The target is a tyrosinase copper-binding domain-containing protein from leotiomyceta, possibly a single domain of it.

Target sequence: MHLCNILLIAGFTAARVLPRQEATKCTNPVKRVEFRTLDNVARKQYTDAVKCLTTKPSMLGLSTTLYDDFVYVHTQLNTEIHYVAQFLPWHRYFVNLYEKQLNGCGYTGPMVEWKCLTDGPFKDIRSAYVLTEYAPHCLSRDFFDGTSRPGTMRSSAYTPEAIATINALDTFVEFEFELENRPHGSIHSAVGGKMGDMGPSSSPNEPLFFLHHAQVDRLWWLWQQGNPSVRNTEYAGKREITPGAGGRPLPPGEVAPVDPPAALTDVMPFMKLADDLPVSAIMTTENDLLCYTY

Starting minibinder sequence: MTRKEYLEKLVEFIEKANGLRIYLEDLYDEIKEENGEVSDEAYEKLREEFKEALLELGEEYGLELSDDMIQYWMDLFDKIRKR

Predicted starting complex, target first:
């Protein structure tokens, strides 16, 4: 009827206006590349854009810089984004947010990844002075604090053979566990060495962090391409760090929580860097938020 | 300490413990390559080294490692013998 019921339907209309649910189709995805493939002009644009971020005010209302906002968010969320299922999707989007800020600082090239392989020193690249700013020497020959024996860490954790073994894993749970616990952590330790910036939760203080996590995302993307009809929506594991991996002792008087299973509907926090979003929104690299490949 | 403080230390401990585990797995592989096998005695020495290093690392981060936590890490290390 035309009377009171129309006013109730108007309530529906107001609610439908709030969300912009219409996806922008990803029609021309950007191919992400390894940093060493950039020419000198592009490398300088990249490093200048990173420096530019260090000169801009915080978007979080902090007294620090826009660059430091990324360090702050990663540090504050450390226990929600590591050794849990959302490790991969959270860092996928985090790197994309960083890329968008670099665009605002004049870098128009693709986001770059870093293949810190034991078989190739960076000094063969023609941009040595650029490398000394943002691509420190691959410390794969140094393990922990630089006292490791040469050759031992590098051969087992980040070799092409180790990566191939991880890529052969069948499930997201197995893949995520080995990726996070082997090559991801090994590069943080190798570059960080003597308690350098790449080691702790403040590791985004080291700009190589973002190149490393683009490489982590690339490895996940490659694994997904091995069976995309299944793996593009495959997401499982834990929402919280497993107490058994280090769960004893709990603080006095606390009871271990029920550990709910991870789901695509889980909301990932980004604080004020971006709106929070469900895991399902970024399970692929070609969707209404992301438009890239490797 | 609070739950968040505990979990912060646990994240850092896990990262370092993985590094130690991988280092000792490399030593296992070196022994196997040199000798054709790893004896039970050599393996037990590696296991004890890993356990001692885990306990030291726990003290560094202010974590008291329960028997269950130690067993979790020793089980991860013991997978090397199944290869």

All structures and binding changes described here are computed predictions, not experimental observations.

## Step 1: Glu30Asp

Glu30, on the binder's first helix, has no steady contact with the target. Glu30Asp shortens it and keeps its charge. So, the variant versus the parent, which here is the starting design: they are predicted to bind about the same.

The binder shifts on the target, but Asp30 finds no lasting partner either. Exchanging one acid for another at an unengaged position probably leaves little to gain or lose. The parent stays.

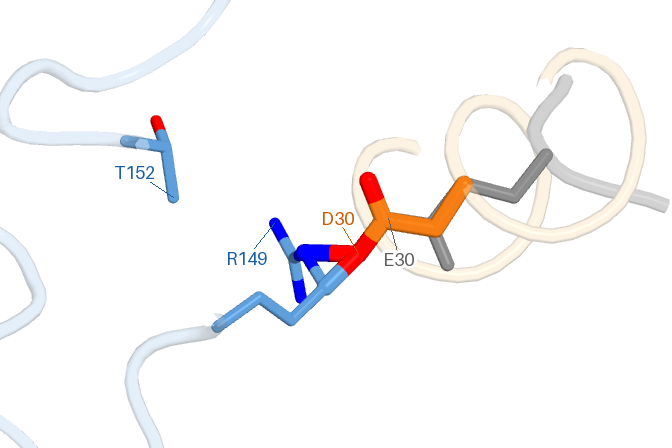
Glu30Asp beside target Arg149 and Thr152, with the old side chain in gray, the new one in orange and target residues in blue. Here and below, any dashes link polar atoms that lie close in one sampled model; the text goes by what most predictions agree on, which may be fewer bonds.

## Step 2: Glu15Asp and Glu25Leu

Both substitutions lie on helix 1, where binder Glu15 packs against target Tyr83 and binder Glu25 forms a salt bridge with target Arg182. The way I see it, the pair is a predicted loss for binding.

In the shifted complex, Asp15 keeps the packing on Tyr83 and adds a hydrogen bond to it, while Leu25 only grazes target Ser156. Binder Ile22, Tyr23 and Asp26 pick up packing contacts. The missing salt bridge is a plausible cost, since leucine cannot balance arginine's charge, but the two substitutions are not separated. Neither is kept.

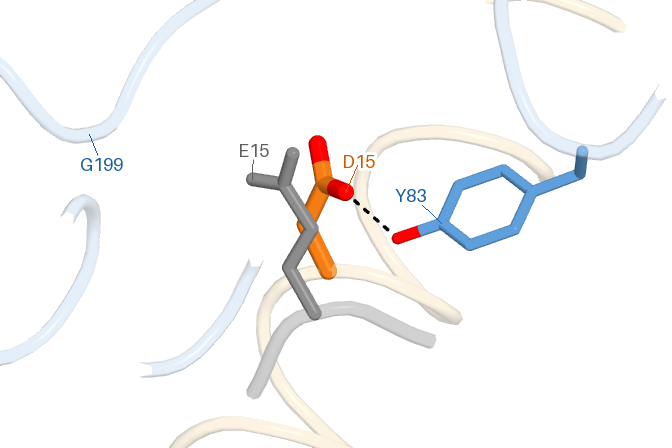
Glu15Asp with target Tyr83 and Gly199.

## Step 3: Ile22Thr and Ser66Ile

Binder Ile22, on helix 1, rests against target Ala157 and Arg182. Binder Ser66 sits in a loop with no steady target contact. The sequence containing Ile22Thr and Ser66Ile is predicted to bind the target more loosely than the parent.

Thr22 just brushes target Ser156, Ala157 and Ser186, and Ile66 remains unengaged. Binder Leu10 gains packing on target Arg248. The smaller, more polar threonine may fill isoleucine's place poorly, although an effect of Ile66 on the loop cannot be excluded. The parent is unchanged.

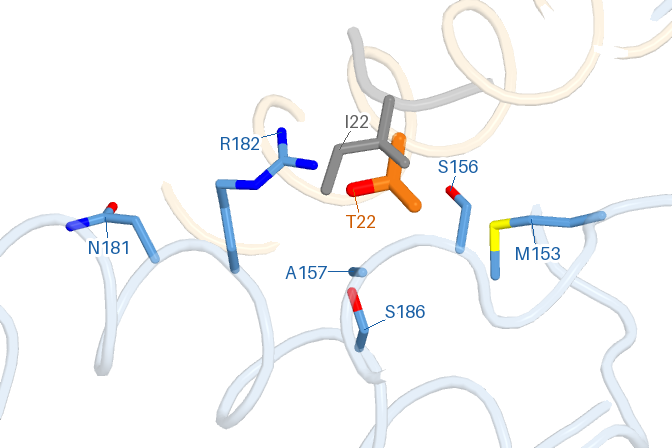
Ile22Thr among target Ser156, Ala157, Arg182 and Ser186.

## Step 4: Tyr23Pro

Tyr23, on binder helix 1, makes only glancing contact with target Arg149 and Thr152. With Tyr23Pro, computed binding comes out about equal to the parent's.

Pro23 lightly touches target Arg154. As the binder moves, its Arg21 gains a hydrogen bond to the backbone of target Asn181, and its Ile22 leaves target Ala157. The tyrosine apparently contributes little. Proline usually strains a helix, so this tolerance deserves caution. The substitution is not carried forward.

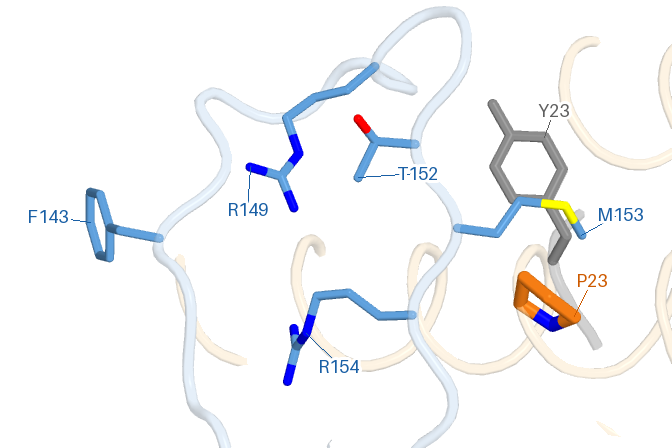
Tyr23Pro near target Arg149, Thr152 and Arg154.

## Step 5: Glu64Ile and Tyr72Ile

Binder Glu64, in a loop, packs on target Pro249, and binder Tyr72, on helix 3, lies against Gly244 and Ala245 of the same target loop. So, the double isoleucine variant versus the parent: the variant is predicted to bind more weakly.

The binder repositions, and neither isoleucine holds a steady contact. A broad aromatic ring can cover the backbone exposed by small residues, which a short branched side chain may fail to reach. Either lost contact could matter, and both substitutions are dropped.

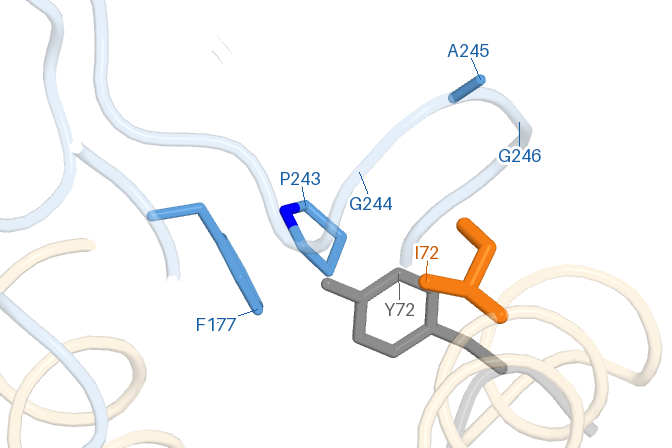
Tyr72Ile with target Pro243, Gly244, Ala245 and Gly246.

## Step 6: Leu7Met and Glu64His

Leu7, on binder helix 1, packs against target Thr79, while binder loop residue Glu64 leans on target Pro249. The way I see it, Leu7Met with Glu64His is a non-event for predicted binding.

Met7 keeps Thr79 and also reaches target Ile241 and Pro243, as a flexible hydrophobic chain can. His64 forms a backbone-to-backbone hydrogen bond with target Leu250, which needs no particular side chain. Binder Asp26 also gains a salt bridge with target Arg154. These added contacts do not explain the flat result, and the parent stays.

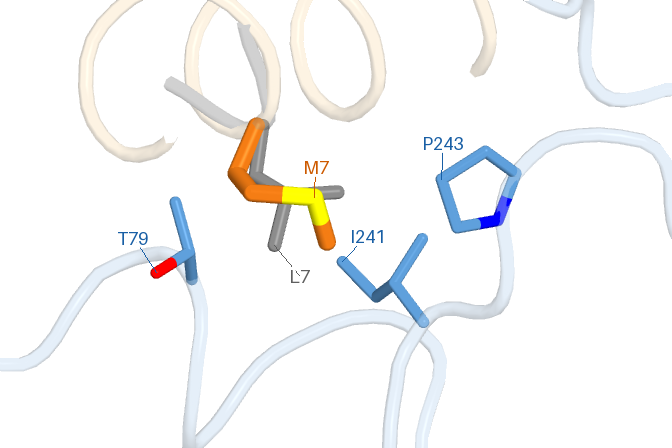
Leu7Met with target Thr79, Ile241 and Pro243.

## Step 7: Val11Leu and Trp73Leu

Binder Val11, on helix 1, packs on target Thr79 and Tyr83. Binder Trp73, on helix 3, hydrogen-bonds to the backbone of target Ala245. The sequence containing Val11Leu and Trp73Leu is expected to hold the target more loosely than the parent.

In the altered arrangement, Leu11 extends its packing to target Asn78 and Ile241, but Leu73 has no stable contact. Leucine lacks the indole NH that lets tryptophan donate a hydrogen bond, so I suspect position 73, though crowding by Leu11 is also possible. Neither substitution goes forward.

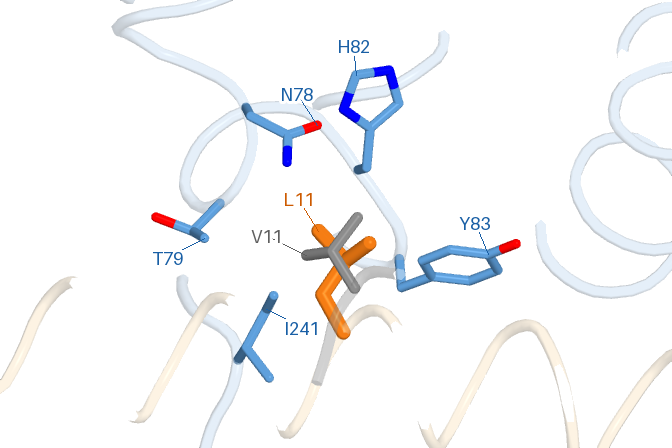
Val11Leu among target Asn78, Thr79, Tyr83 and Ile241.

## Step 8: Ile14His

Ile14, on binder helix 1, packs against target Tyr83. With Ile14His, predicted binding comes out stronger than for the parent.

His14 retains Tyr83, adds packing on target Ile241 and hydrogen-bonds to target Asn181. The binder shifts, bringing its Val11 onto Ile241 and moving the hydrogen bond of its Asn18 from the side chain of Asn181 to the backbone. This site offers both an aromatic surface and a polar partner, and histidine's compact ring probably serves both. The variant becomes the parent.

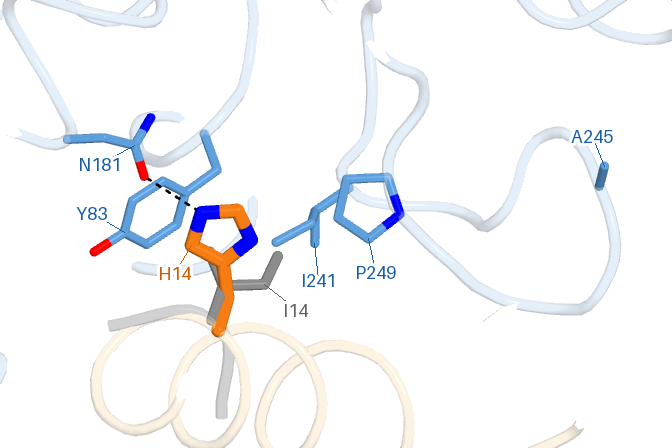
Ile14His with target Tyr83, Asn181 and Ile241.

## Step 9: Glu33Arg and Met69Asp

Glu33, on binder helix 1, has no steady target contact. Met69, on binder helix 3, only skims target Gly246 and Arg248 in the current parent. So, the Glu33Arg and Met69Asp variant versus the parent: the variant is predicted to bind more tightly.

Arg33 stays unengaged, while Asp69 packs on target Gly247 and Pro249. Binder Tyr6 gains a hydrogen bond to the backbone of Pro249 and packing on target Pro251, and binder Leu7 reaches target Pro243. In exchange, binder Arg3 loses its salt bridge with target Glu240, and binder Val11 and His14 leave target Ile241.

The shorter Asp69 may let this proline-rich target loop settle differently against the binder, but an indirect effect of Arg33 remains possible. Both substitutions enter the new parent.

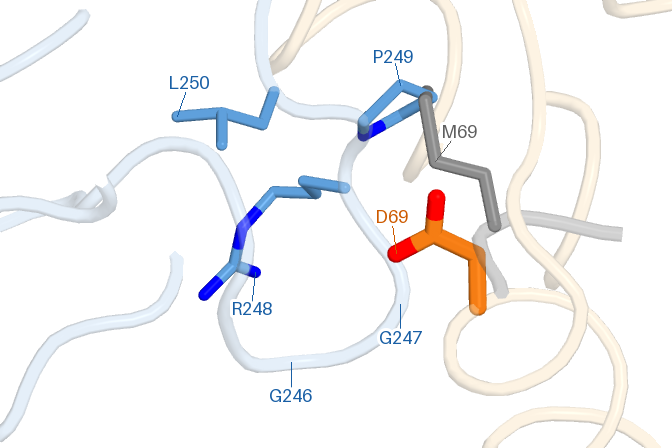
Met69Asp beside target Gly246, Gly247, Arg248 and Pro249.

## Step 10: Leu65Asp

Leu65, in the binder loop before helix 3, packs on target Pro249. The way I see it, Leu65Asp is a large predicted loss for binding.

Asp65 merely grazes target Gly246. The binder shifts and regains some earlier contacts, but its Tyr6, Leu7 and Leu10 lose their holds on target Pro249, Pro243 and Arg248, respectively. A charged carboxylate is a poor match for proline's nonpolar ring, and the disturbance seems to spread along the target loop. Leu65 stays.

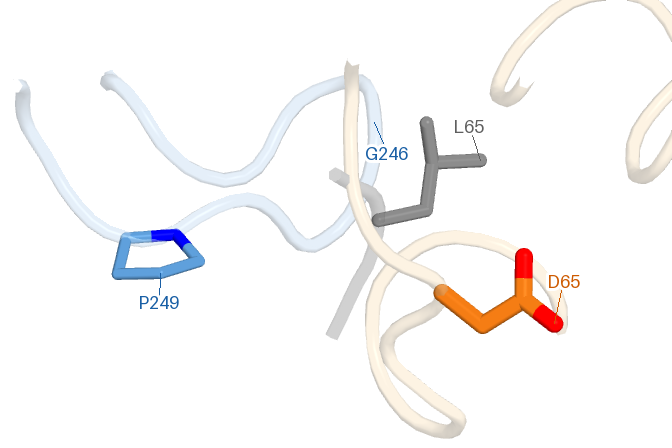
Leu65Asp with target Gly246 and Pro249.

## Step 11: Leu7Val and Leu10Tyr

On binder helix 1, Leu7 packs against target Thr79 and Pro243, and Leu10 against target Pro243 and Arg248. The sequence containing Leu7Val and Leu10Tyr is predicted to bind far more loosely than the parent.

Val7 keeps its partners and adds target Ile241, whereas Tyr10 makes only faint contact with Ile241. The binder moves, breaking hydrogen bonds from its Lys4 to the backbone of target Gln76 and from its Glu8 to target Asn78. Tyrosine may be too bulky here, though valine is also less favorable in a helix than leucine. Both leucines are retained.

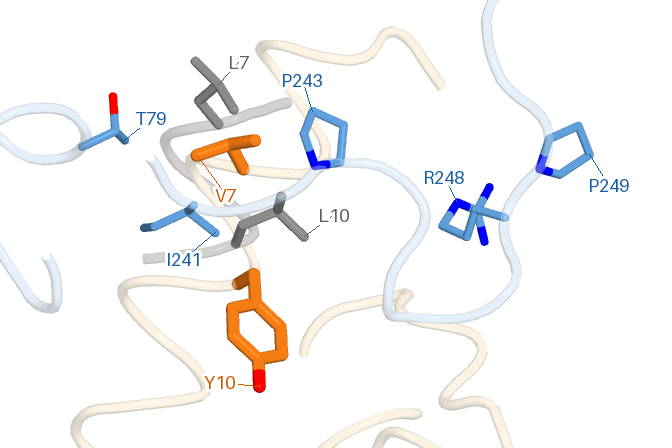
Leu7Val and Leu10Tyr with target Thr79, Ile241, Pro243 and Arg248.

## Step 12: His14Arg

Binder His14 now packs on target Tyr83 and Arg248 and hydrogen-bonds to target Asn181 and Arg248. With His14Arg, modelled binding comes out much weaker than for the parent.

Arg14 packs on target Tyr83 and Ile241 but keeps neither hydrogen bond. In the displaced binder, Phe13 also leaves target Pro249. Arginine is long, cannot accept a hydrogen bond through its charged side chain, and may repel target Arg248. Together with the isoleucine comparison, this suggests the site suits a compact polar ring. His14 remains.

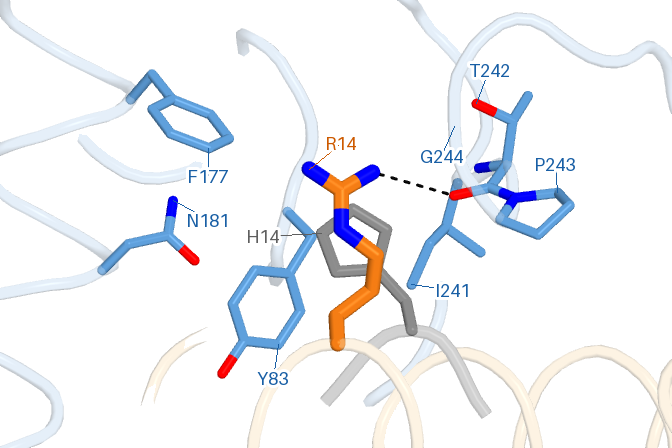
His14Arg with target Tyr83, Asn181 and Ile241.

## Step 13: Arg3Met

Arg3, at the start of binder helix 1, has only slight contact with target Ile241 and Pro243 in this parent. So, the Arg3Met variant versus the parent: their predicted binding is about the same.

Met3 brushes Pro243, and binder Glu8 loses its packing on target Asn78. With the salt bridge to target Glu240 already gone, the charge at position 3 probably has little to do. The parent stays.

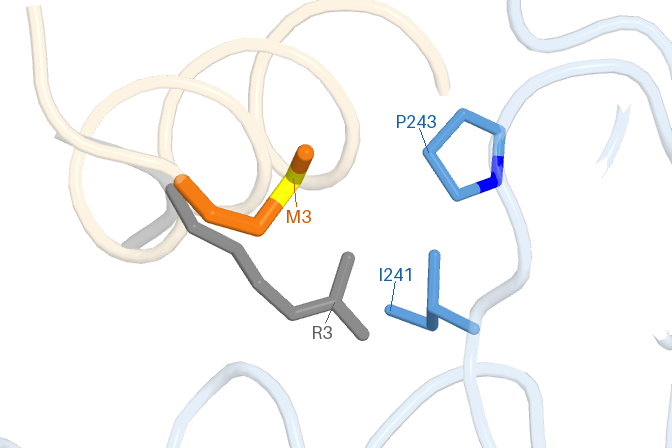
Arg3Met near target Ile241 and Pro243.

## Step 14: Glu15Tyr

Glu15, on binder helix 1, now sits only marginally against target Tyr83, Ser189 and Gly199. The way I see it, Glu15Tyr makes no real difference to predicted binding.

Tyr15 packs on target His188 and Pro200 and hydrogen-bonds to the backbone of target Ser189. There is apparently room for a ring, but the contacts do not explain why it brings no computed benefit. It is not carried forward.

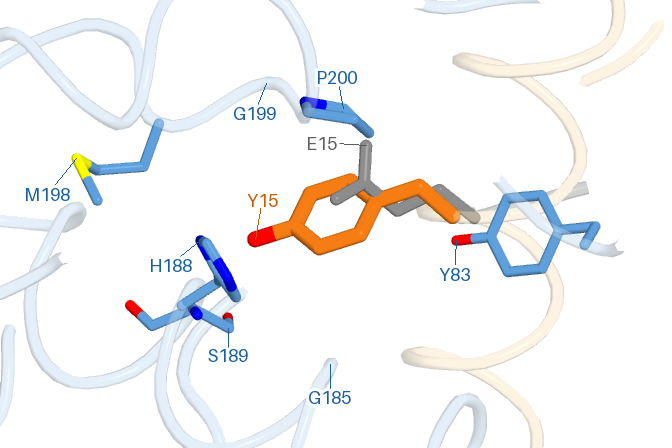
Glu15Tyr with target Tyr83, His188, Ser189 and Pro200.

## Step 15: Ile22Tyr and Tyr72Val

Binder Ile22, on helix 1, packs against target Ala157 and Arg182, and binder Tyr72, on helix 3, now covers target Gly246 and Gly247. The sequence containing Ile22Tyr and Tyr72Val is predicted to bind more loosely than the parent.

Tyr22 trades those partners for target Gly185, Ser186 and Ser189, with hydrogen bonds to the backbone of target Asn181 and Ser186. Binder Asn18 loses its hold on Asn181. Val72 still touches both glycines, presumably with less surface. Tyr22 may displace a useful neighbor, or position 72 may need its ring. Neither substitution is kept.

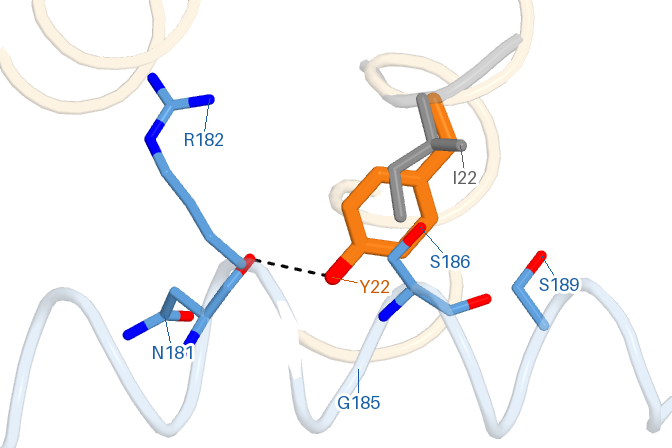
Ile22Tyr, with the old binder overlaid on the new pose, beside target Asn181, Arg182, Gly185, Ser186 and Ser189.

## The resulting design

The best design overall carries Ile14His, Glu33Arg and Met69Asp. It is predicted to bind far better than the starting design, with a confidently modelled interface.

Final sequence: MTRKEYLEKLVEFHEKANGLRIYLEDLYDEIKRENGEVSDEAYEKLREEFKEALLELGEEYGLELSDDDIQYWMDLFDKIRKR

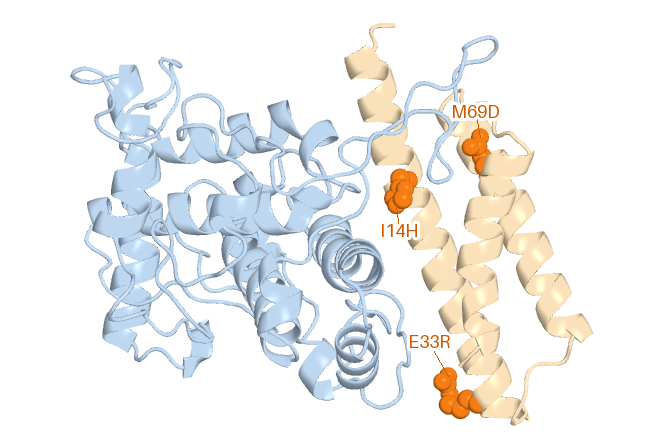
The whole final complex, with the target in pale blue, the binder in pale orange and side chains that differ from the start as orange spheres.

## What this target wants

The predictions favor histidine at binder position 14, packing on target Tyr83 and hydrogen-bonding to target Asn181 and Arg248, and a hydrophobic residue such as leucine at binder position 65, against target Pro249. Single substitutions support both, with Arg14 and Asp65 the clearest things to avoid.

Paired substitutions give less certain guidance. Along binder helix 1, the predictions favor moderately sized aliphatic residues at 7, 10, 11 and 22, facing target Thr79, Pro243, Tyr83 and Ala157, and an acid at 25 opposite target Arg182. On helix 3, they favor aromatic Tyr72 and Trp73 against the target's glycine-containing loop over aliphatic replacements. Asp69 is supported only together with Arg33. Binder Lys4, Tyr6, Glu8 and Asn18 supply hydrogen bonds in the model but were never varied.

Binder positions 3, 15, 23 and 30 tolerate the single substitutions tried. Extra contacts alone do not ensure better predicted binding, so the model favors designs that match each site's size and polarity while preserving the hold on the target loop from Pro243 to Pro252.